Scientist: The target is a probable Fe(2+)-trafficking protein from bacteria: MARMVHCVKLGREAEGLEKPPLKGEVGKRIFENVSKDAWRMWLEHSKMLINEYRLDLISEAGQRIWMTELDKYFFSGGTEAAQPPPDYVAPKDKQE

The starting antibody Fv, with each chain numbered sequentially and its residues prefixed H: or L:, is: VH: QVQLVQSGAEVKKTGSSVKVSCKASGYTSTLYYMHWVRQAPGQALEWMGHFDLEDGSIKYNDKFKGRVTLTVDRSMSTAYMELSSLRSEDTAMYYCKTEGFFSNYWGQGTMVTVSS VL: DIVMTQSPDSLAVSLGERATINCKSSQSLLDSDQGLNFVTWYQQKPGQPPKLLIYWADQRASGVPDRFSGSGSGTDFTLTISSLQAEDVAVYYCQNTLTTRLTFGQGTKVEIK

Computed backbone of the complex, before any changes:
């Protein structure tokens, strides 16, 4: 049947991912500790972050922010849903 | 910022070999795969193969039938693509590109012209 | 291999009008685990490498104008340029990113009518 994990975000047993979603230790940690449903919740939350902060996800800085927010979302304890940082000032839209 | 800088244009005779280099610089921890893709003049993009930067495994497009060899020199942060037994139809722009969860960088391209 | 088929092969559109490019895959590109469609769209101008426009089928890359949008799910995907500009004359490609074996559509050339 479906692989089950104790999901750190949901606080219960839930269906896990079929494979690690990322390479390396971060992907392994997610695979072992995050359910499919929680991962989908993170992906939707991360789209909010990308769009609101205009993150450049192919840049080093954008990737570091995305990875930092992922870690907070699942592993920083006590935070159920991330909110945009209160001090963050988004750059003006860059339309080309 | 990741940059992929490729070696310069090559003019080769049929039957010879060419080796194109692709040097990566900047933040490279999330690159995952180095792919090679070519594009003949006026034609579509064609995948040649990839090198898995994490475990070192290599996959080739069978269309090339062992004429392609991919290598990586980690000390120089450089990937190489060698194409042997060149034919006129191998005249193309050759690109290296990364692929990963958020990784999508292209080299500037290396024009290889094969003449008899 | 996942075959990516674009239509049309070329199209001519008047400045300020809508351009629509379709891409069909031979297999679903929806990752059921993640709920994402792993389709990427590129713009390529002569003498340049492809430029990333859209990832995850509908997410615009940083710095890409709002007139570019992606849509679709499963096997059928669309790139739309809502109001064609002169600088949008290029060849557009879709790419499968679900598998590590990359496959590209044959390209769609967009010209000004």

Colleague: All structures and binding effects here are computed, and would need confirming by experiment.

Scientist: Is L:Asp33→Thr worth synthesizing for tighter binding?

Colleague: No, it is predicted to bind far worse. In CDR-L1, the aspartate forms a salt bridge with target Lys36, rests against Leu17 and Glu18, and hydrogen-bonds to Glu18's backbone. Threonine yields no reliable pose, so the charge may matter despite the acidic Glu18 nearby. The starting design remains the current lead.

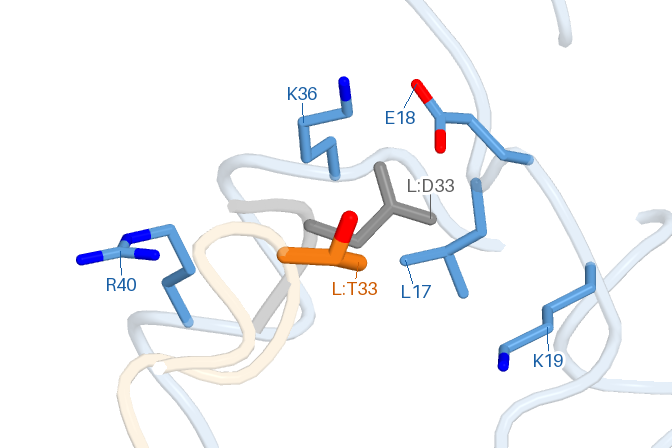
L:Asp33→Thr near Glu18, Lys36 and Arg40, with the old side chain gray, the new one orange and target residues blue. These views use one predicted model apiece and draw its polar contacts as dashes; the description keeps to bonds found in a majority of the models.

Scientist: Would L:Gln59→Met give me a better binder?

Colleague: Yes, by prediction, and it becomes the current lead. The CDR-L2 glutamine only grazes target Lys47 and Asn51, whereas methionine settles against Lys47 and Ile50 in a shifted pose. A flexible, nonpolar side chain probably suits the isoleucine and the lysine's hydrocarbon stem.

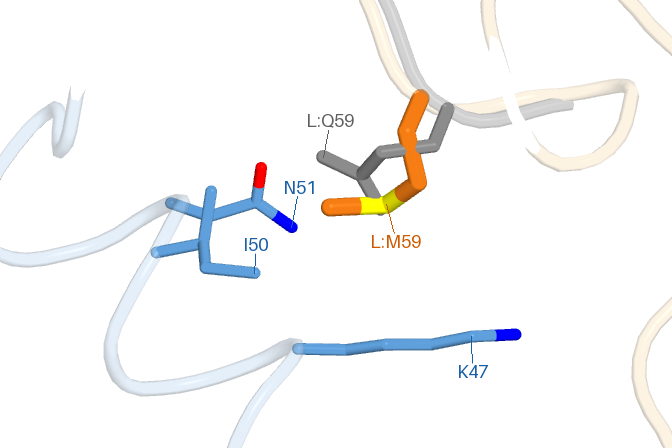
L:Gln59→Met beside target Lys47, Ile50 and Asn51.

Scientist: With H:Tyr27→Leu and L:Met59→Tyr together, would the binder hold more firmly?

Colleague: No, less firmly in the model, so neither stays. In CDR-H1, leucine loses the tyrosine's contact with target Glu60, although H:Thr28 picks it up as the pose moves. L:Tyr59 still meets target Lys47 and Ile50, while L:Gln34 leaves target Leu43. Either change could be responsible.

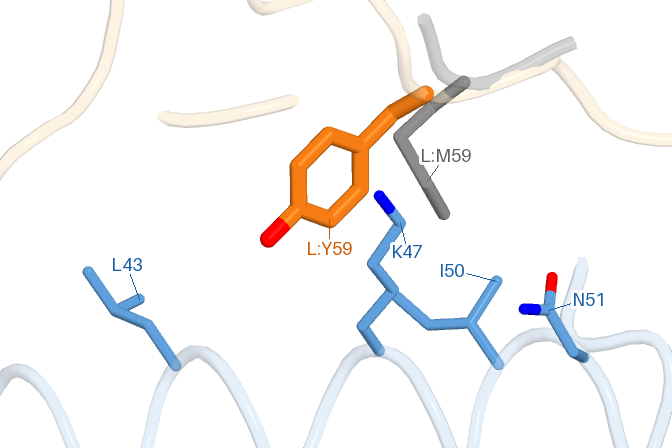
L:Met59→Tyr with target Leu43, Lys47, Ile50 and Asn51.

Scientist: Consider H:Phe102→Leu. Does it raise, lower or preserve binding?

Colleague: It preserves predicted binding, and the current lead stands. This CDR-H3 residue gives up target Leu57 but still lies against Gln63 and Trp66, keeping its backbone hydrogen bond to Gln63. The aromatic ring seems dispensable.

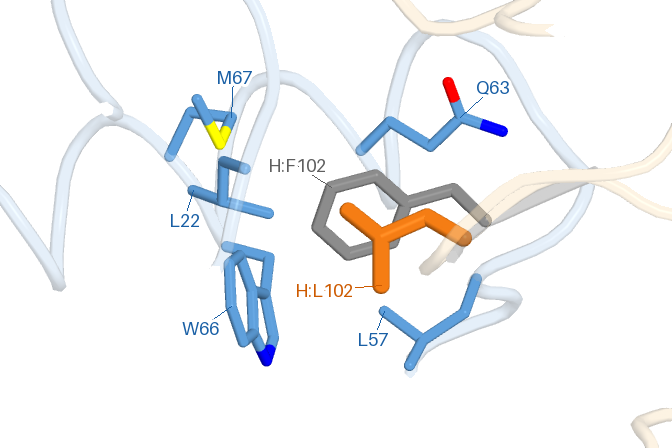
H:Phe102→Leu among target Leu57, Gln63 and Trp66.

Scientist: What would L:Leu36→Gln do to the grip?

Colleague: The modelled grip stays about the same, so leucine remains. This CDR-L1 position trades nonpolar contact with target Leu43 for hydrogen bonds to Glu44 and Lys47 as the pose adjusts. Polar groups must shed water to pair up, which may make the exchange even.

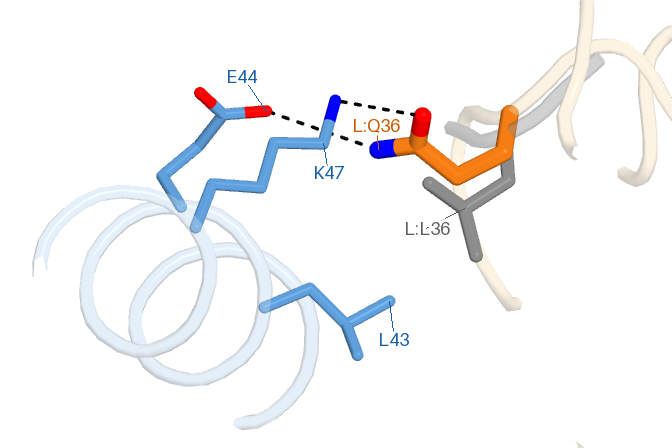
L:Leu36→Gln beside target Leu43, Glu44 and Lys47.

Scientist: Is binding diminished or enhanced with L:Gln34→Asp?

Colleague: It is predicted to be enhanced, making this the current lead. The CDR-L1 aspartate keeps the hydrogen bond to target Trp39 and the contact with Leu43, and adds a hydrogen bond to Tyr88. L:Leu98 also reaches target Pro91. The short carboxylate may be well placed to accept bonds from both aromatic residues.

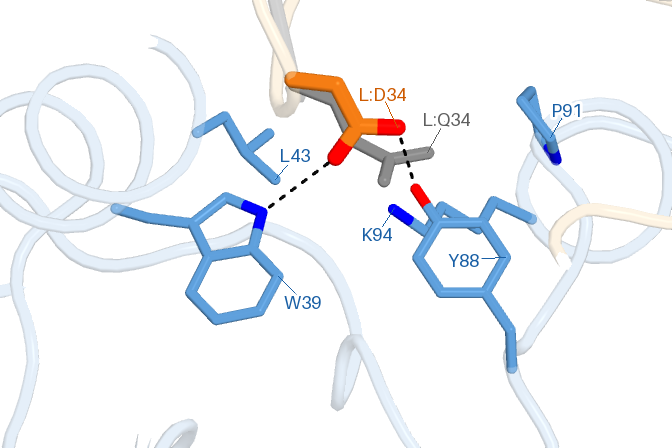
L:Gln34→Asp near target Trp39, Leu43 and Tyr88, with the old binder laid onto the new pose.

Scientist: Is H:Leu31→Asp worth making?

Colleague: Probably not; computed binding looks unchanged, and it is dropped. The CDR-H1 leucine has no stable partner, while aspartate meets target Lys23 in a shifted pose. The charges are complementary, but no salt bridge appears, perhaps explaining the lack of benefit.

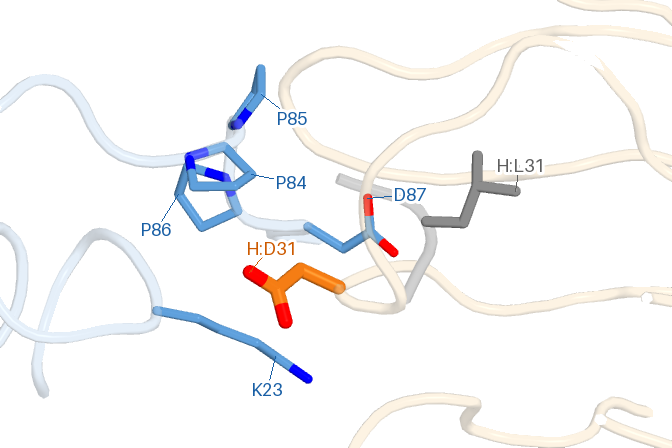
H:Leu31→Asp near target Lys23 and Asp87, with the old binder overlaid on the new pose.

Scientist: Would ordering H:Ser103→Arg get me a better binder?

Colleague: No, a worse one is predicted, so serine stays. In CDR-H3, serine only brushes target Ile58, and arginine only brushes Gln63. Meanwhile H:Phe102 loses its backbone hydrogen bond to target Gln63, and L:Trp56 loses target Leu57. The bulky side chain seems to disturb its neighbours while adding little.

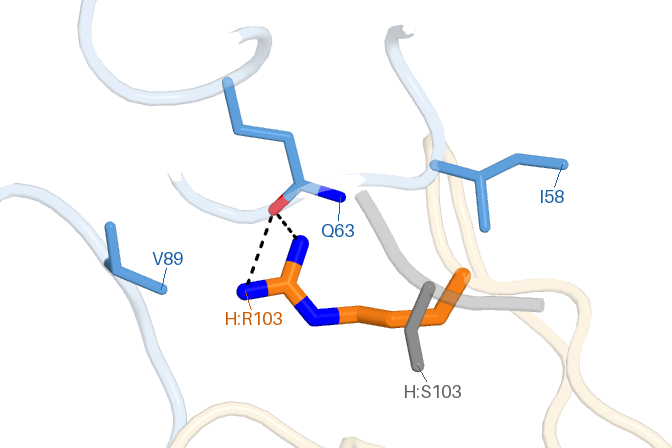
H:Ser103→Arg with target Ile58, Gln63 and Val89.

Scientist: Would H:Tyr105→Leu hold the target more firmly?

Colleague: No, about as firmly in the model, and tyrosine is retained. Leucine keeps this CDR-H3 position against target Ile58 but loses the hydrogen bond to its backbone. The pose shifts, gaining contacts with target Lys23 and shedding others with Glu60, Asp87 and Tyr88, which may balance out.

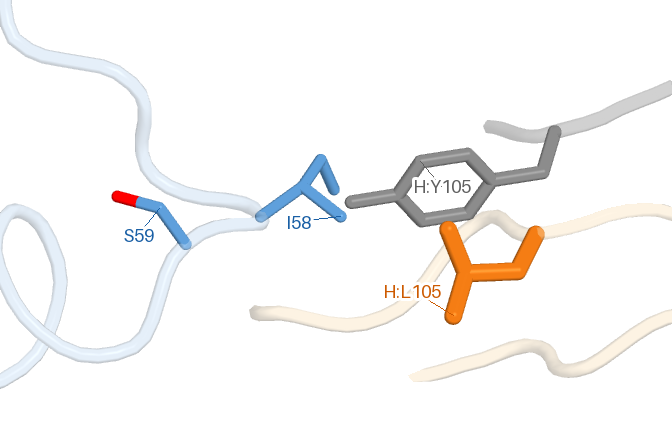
H:Tyr105→Leu beside target Ile58 and Ser59.

Scientist: Take H:Phe102→Leu with L:Asp31→Ser. Does the pair raise, lower or preserve binding?

Colleague: It raises predicted binding, and both enter the current lead. Leucine again keeps target Gln63 and Trp66. In CDR-L1, aspartate's contact with target Pro91 gives way to serine's faint touch on Arg40. The binder shifts, losing contacts with target Asp87 and Tyr88, while H:Tyr33 meets target Lys23, H:Asp52 forms a salt bridge with it, and H:Glu54 hydrogen-bonds to the backbone of target Gly24.

Leucine alone is neutral in the earlier round, which suggests the serine or the combination matters, but serine is never tested alone.

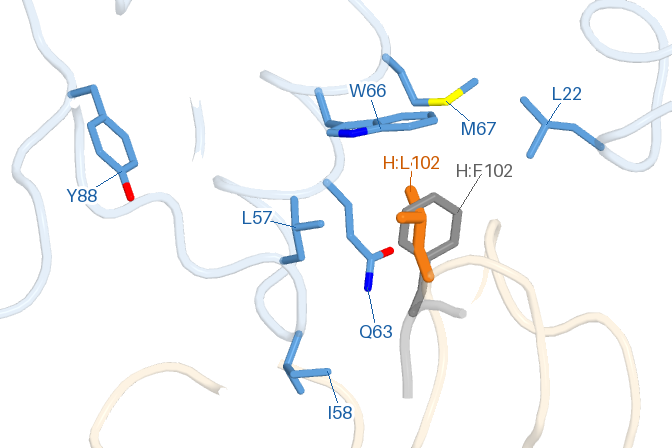
H:Phe102→Leu with target Leu57, Gln63, Trp66 and Tyr88.

Scientist: How would the grip respond to H:Glu54→Asp plus H:Gly100→Ser?

Colleague: It is expected to stay the same, so neither is kept. The shorter CDR-H2 acid retains the salt bridge to target Lys23 but loses the bond to Gly24. In CDR-H3, serine skims target Tyr88, where glycine has no steady contact. Charge may matter more than reach at H:54.

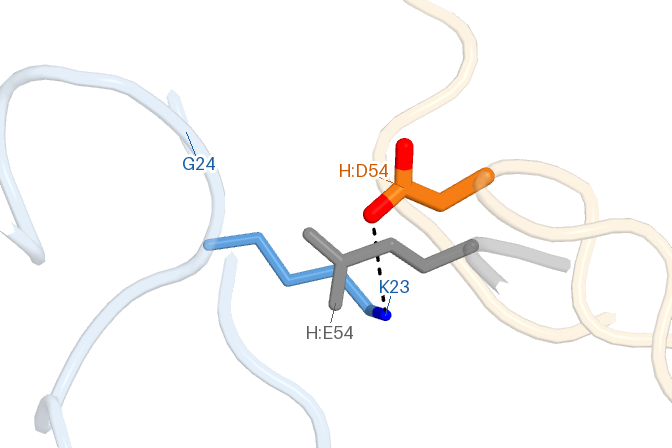
H:Glu54→Asp beside target Lys23 and Gly24.

Scientist: Is binding enhanced or diminished by L:Ser32→Phe?

Colleague: Diminished, by prediction, so serine remains. This CDR-L1 serine hydrogen-bonds to target Lys36. Phenylalanine leans on target Glu18 and Lys36 instead, and L:Asp33 loses its salt bridge to that lysine. Added bulk apparently cannot replace those polar links.

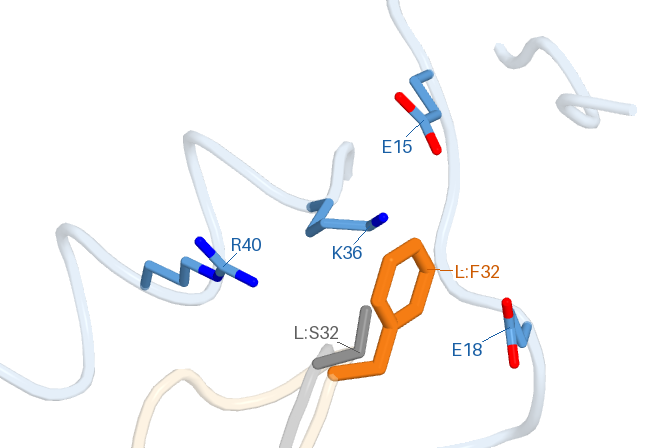
L:Ser32→Phe near target Glu18, Lys36 and Arg40.

Scientist: Is H:Phe101→Asn with H:Leu102→Gln worth synthesizing?

Colleague: No, predicted binding is far worse, and both are discarded. H:Phe101 nestles against target Leu22, Leu43 and Trp66, and H:Leu102 against Gln63 and Trp66. In the altered pose, asparagine scarcely reaches target Ala90 and glutamine lies against Leu57. Polar amides probably suit this hydrophobic patch poorly, though their separate effects are unknown.

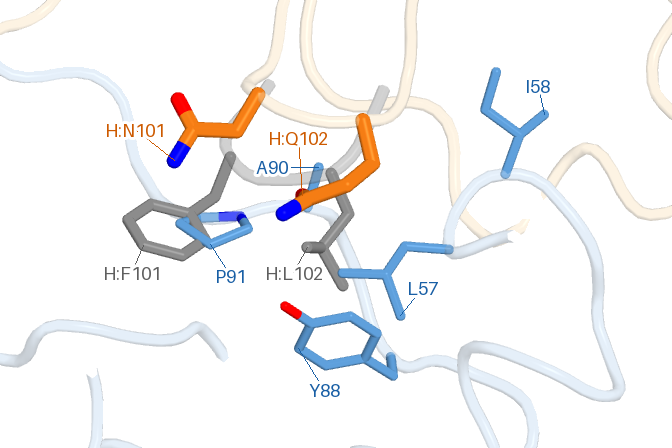
H:Phe101→Asn and H:Leu102→Gln near target Leu57 and Ala90, with the old binder laid onto the new pose.

Scientist: Would L:Thr97→Ser give me a better binder?

Colleague: No, an equivalent one by prediction, so threonine stays. Neither residue makes lasting contact with the target from this CDR-L3 position, so removing a methyl group plausibly matters little.

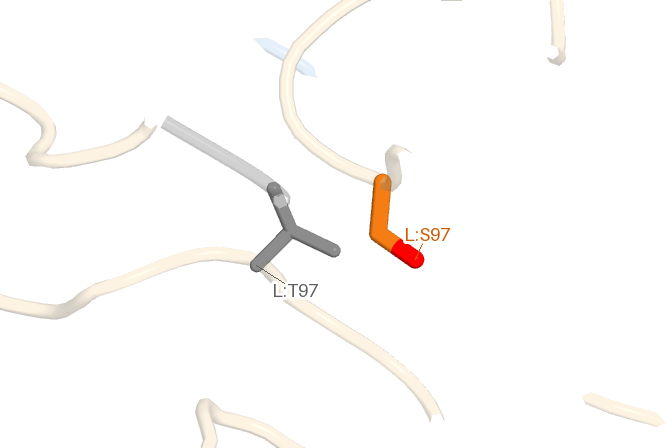
L:Thr97→Ser, with no target residue close enough to draw.

Scientist: On the current lead, would H:Leu31→Asp give a firmer hold?

Colleague: No, the modelled hold is about as firm as before, and leucine stays. Aspartate again touches target Lys23 where leucine has no steady partner, so that contact seems to add little in either background.

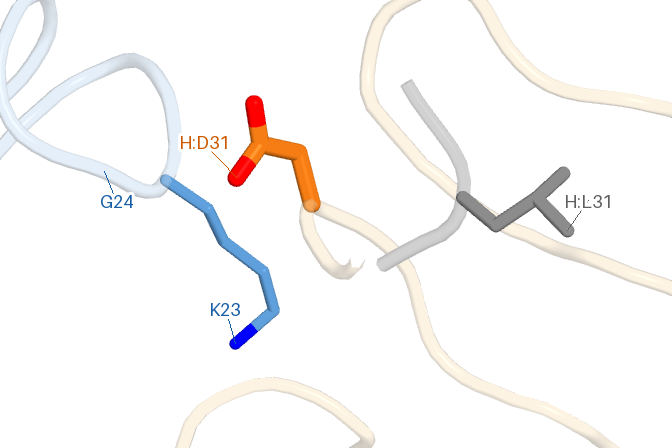
H:Leu31→Asp near target Lys23 and Gly24, with the old binder overlaid on the new pose.

Scientist: Does H:Asn104→Thr raise, lower or preserve binding?

Colleague: It preserves computed binding and is not adopted. The CDR-H3 asparagine's glancing contact with target Ile58 disappears. H:Ser103 gains a hydrogen bond to target Gln63 as H:Leu102 loses its own, possibly an even trade.

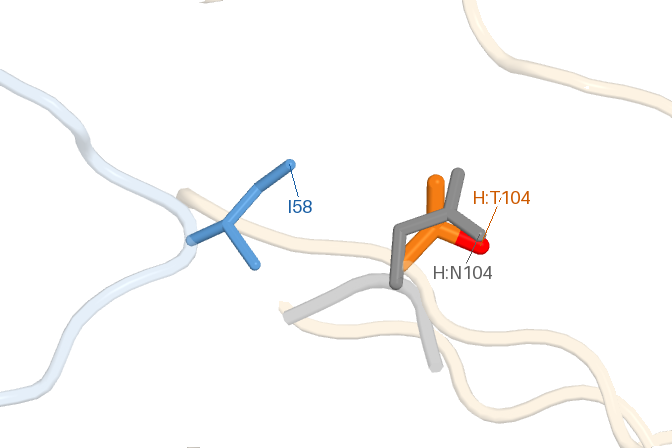
H:Asn104→Thr beside target Ile58.

Scientist: Which design is best overall?

Colleague: The one carrying L:Gln59→Met, L:Gln34→Asp, H:Phe102→Leu and L:Asp31→Ser. It is predicted to be far better than the start, with a confidently modelled interface: VH: QVQLVQSGAEVKKTGSSVKVSCKASGYTSTLYYMHWVRQAPGQALEWMGHFDLEDGSIKYNDKFKGRVTLTVDRSMSTAYMELSSLRSEDTAMYYCKTEGFLSNYWGQGTMVTVSS VL: DIVMTQSPDSLAVSLGERATINCKSSQSLLSSDDGLNFVTWYQQKPGQPPKLLIYWADMRASGVPDRFSGSGSGTDFTLTISSLQAEDVAVYYCQNTLTTRLTFGQGTKVEIK

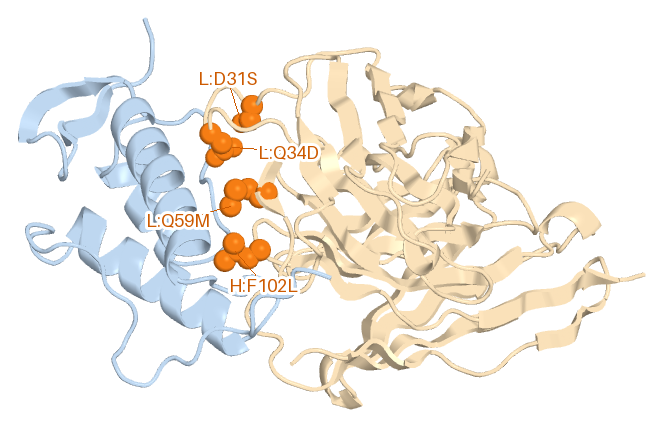
The final complex, with the target pale blue, the binder pale orange and side chains that differ from the start as orange spheres.

Scientist: What does this target want from a binder?

Colleague: The predictions favor hydrophobic side chains at H:101 and H:102 against the patch around target Trp66, with leucine sufficient at H:102, and methionine at L:59 against target Lys47 and Ile50. In CDR-L1 they favor small polar or acidic residues: L:Ser32 and L:Asp33 for target Lys36, L:Asp34 for target Trp39, and L:Ser31 when paired with H:Leu102. Acids at H:52 and H:54 complement target Lys23.

They disfavor threonine at L:33, phenylalanine at L:32, arginine at H:103, polar amides at H:101 and H:102 together, and H:Leu27 combined with L:Tyr59. A new contact alone often leaves predicted binding unchanged, so weigh it against what the rest of the interface gives up.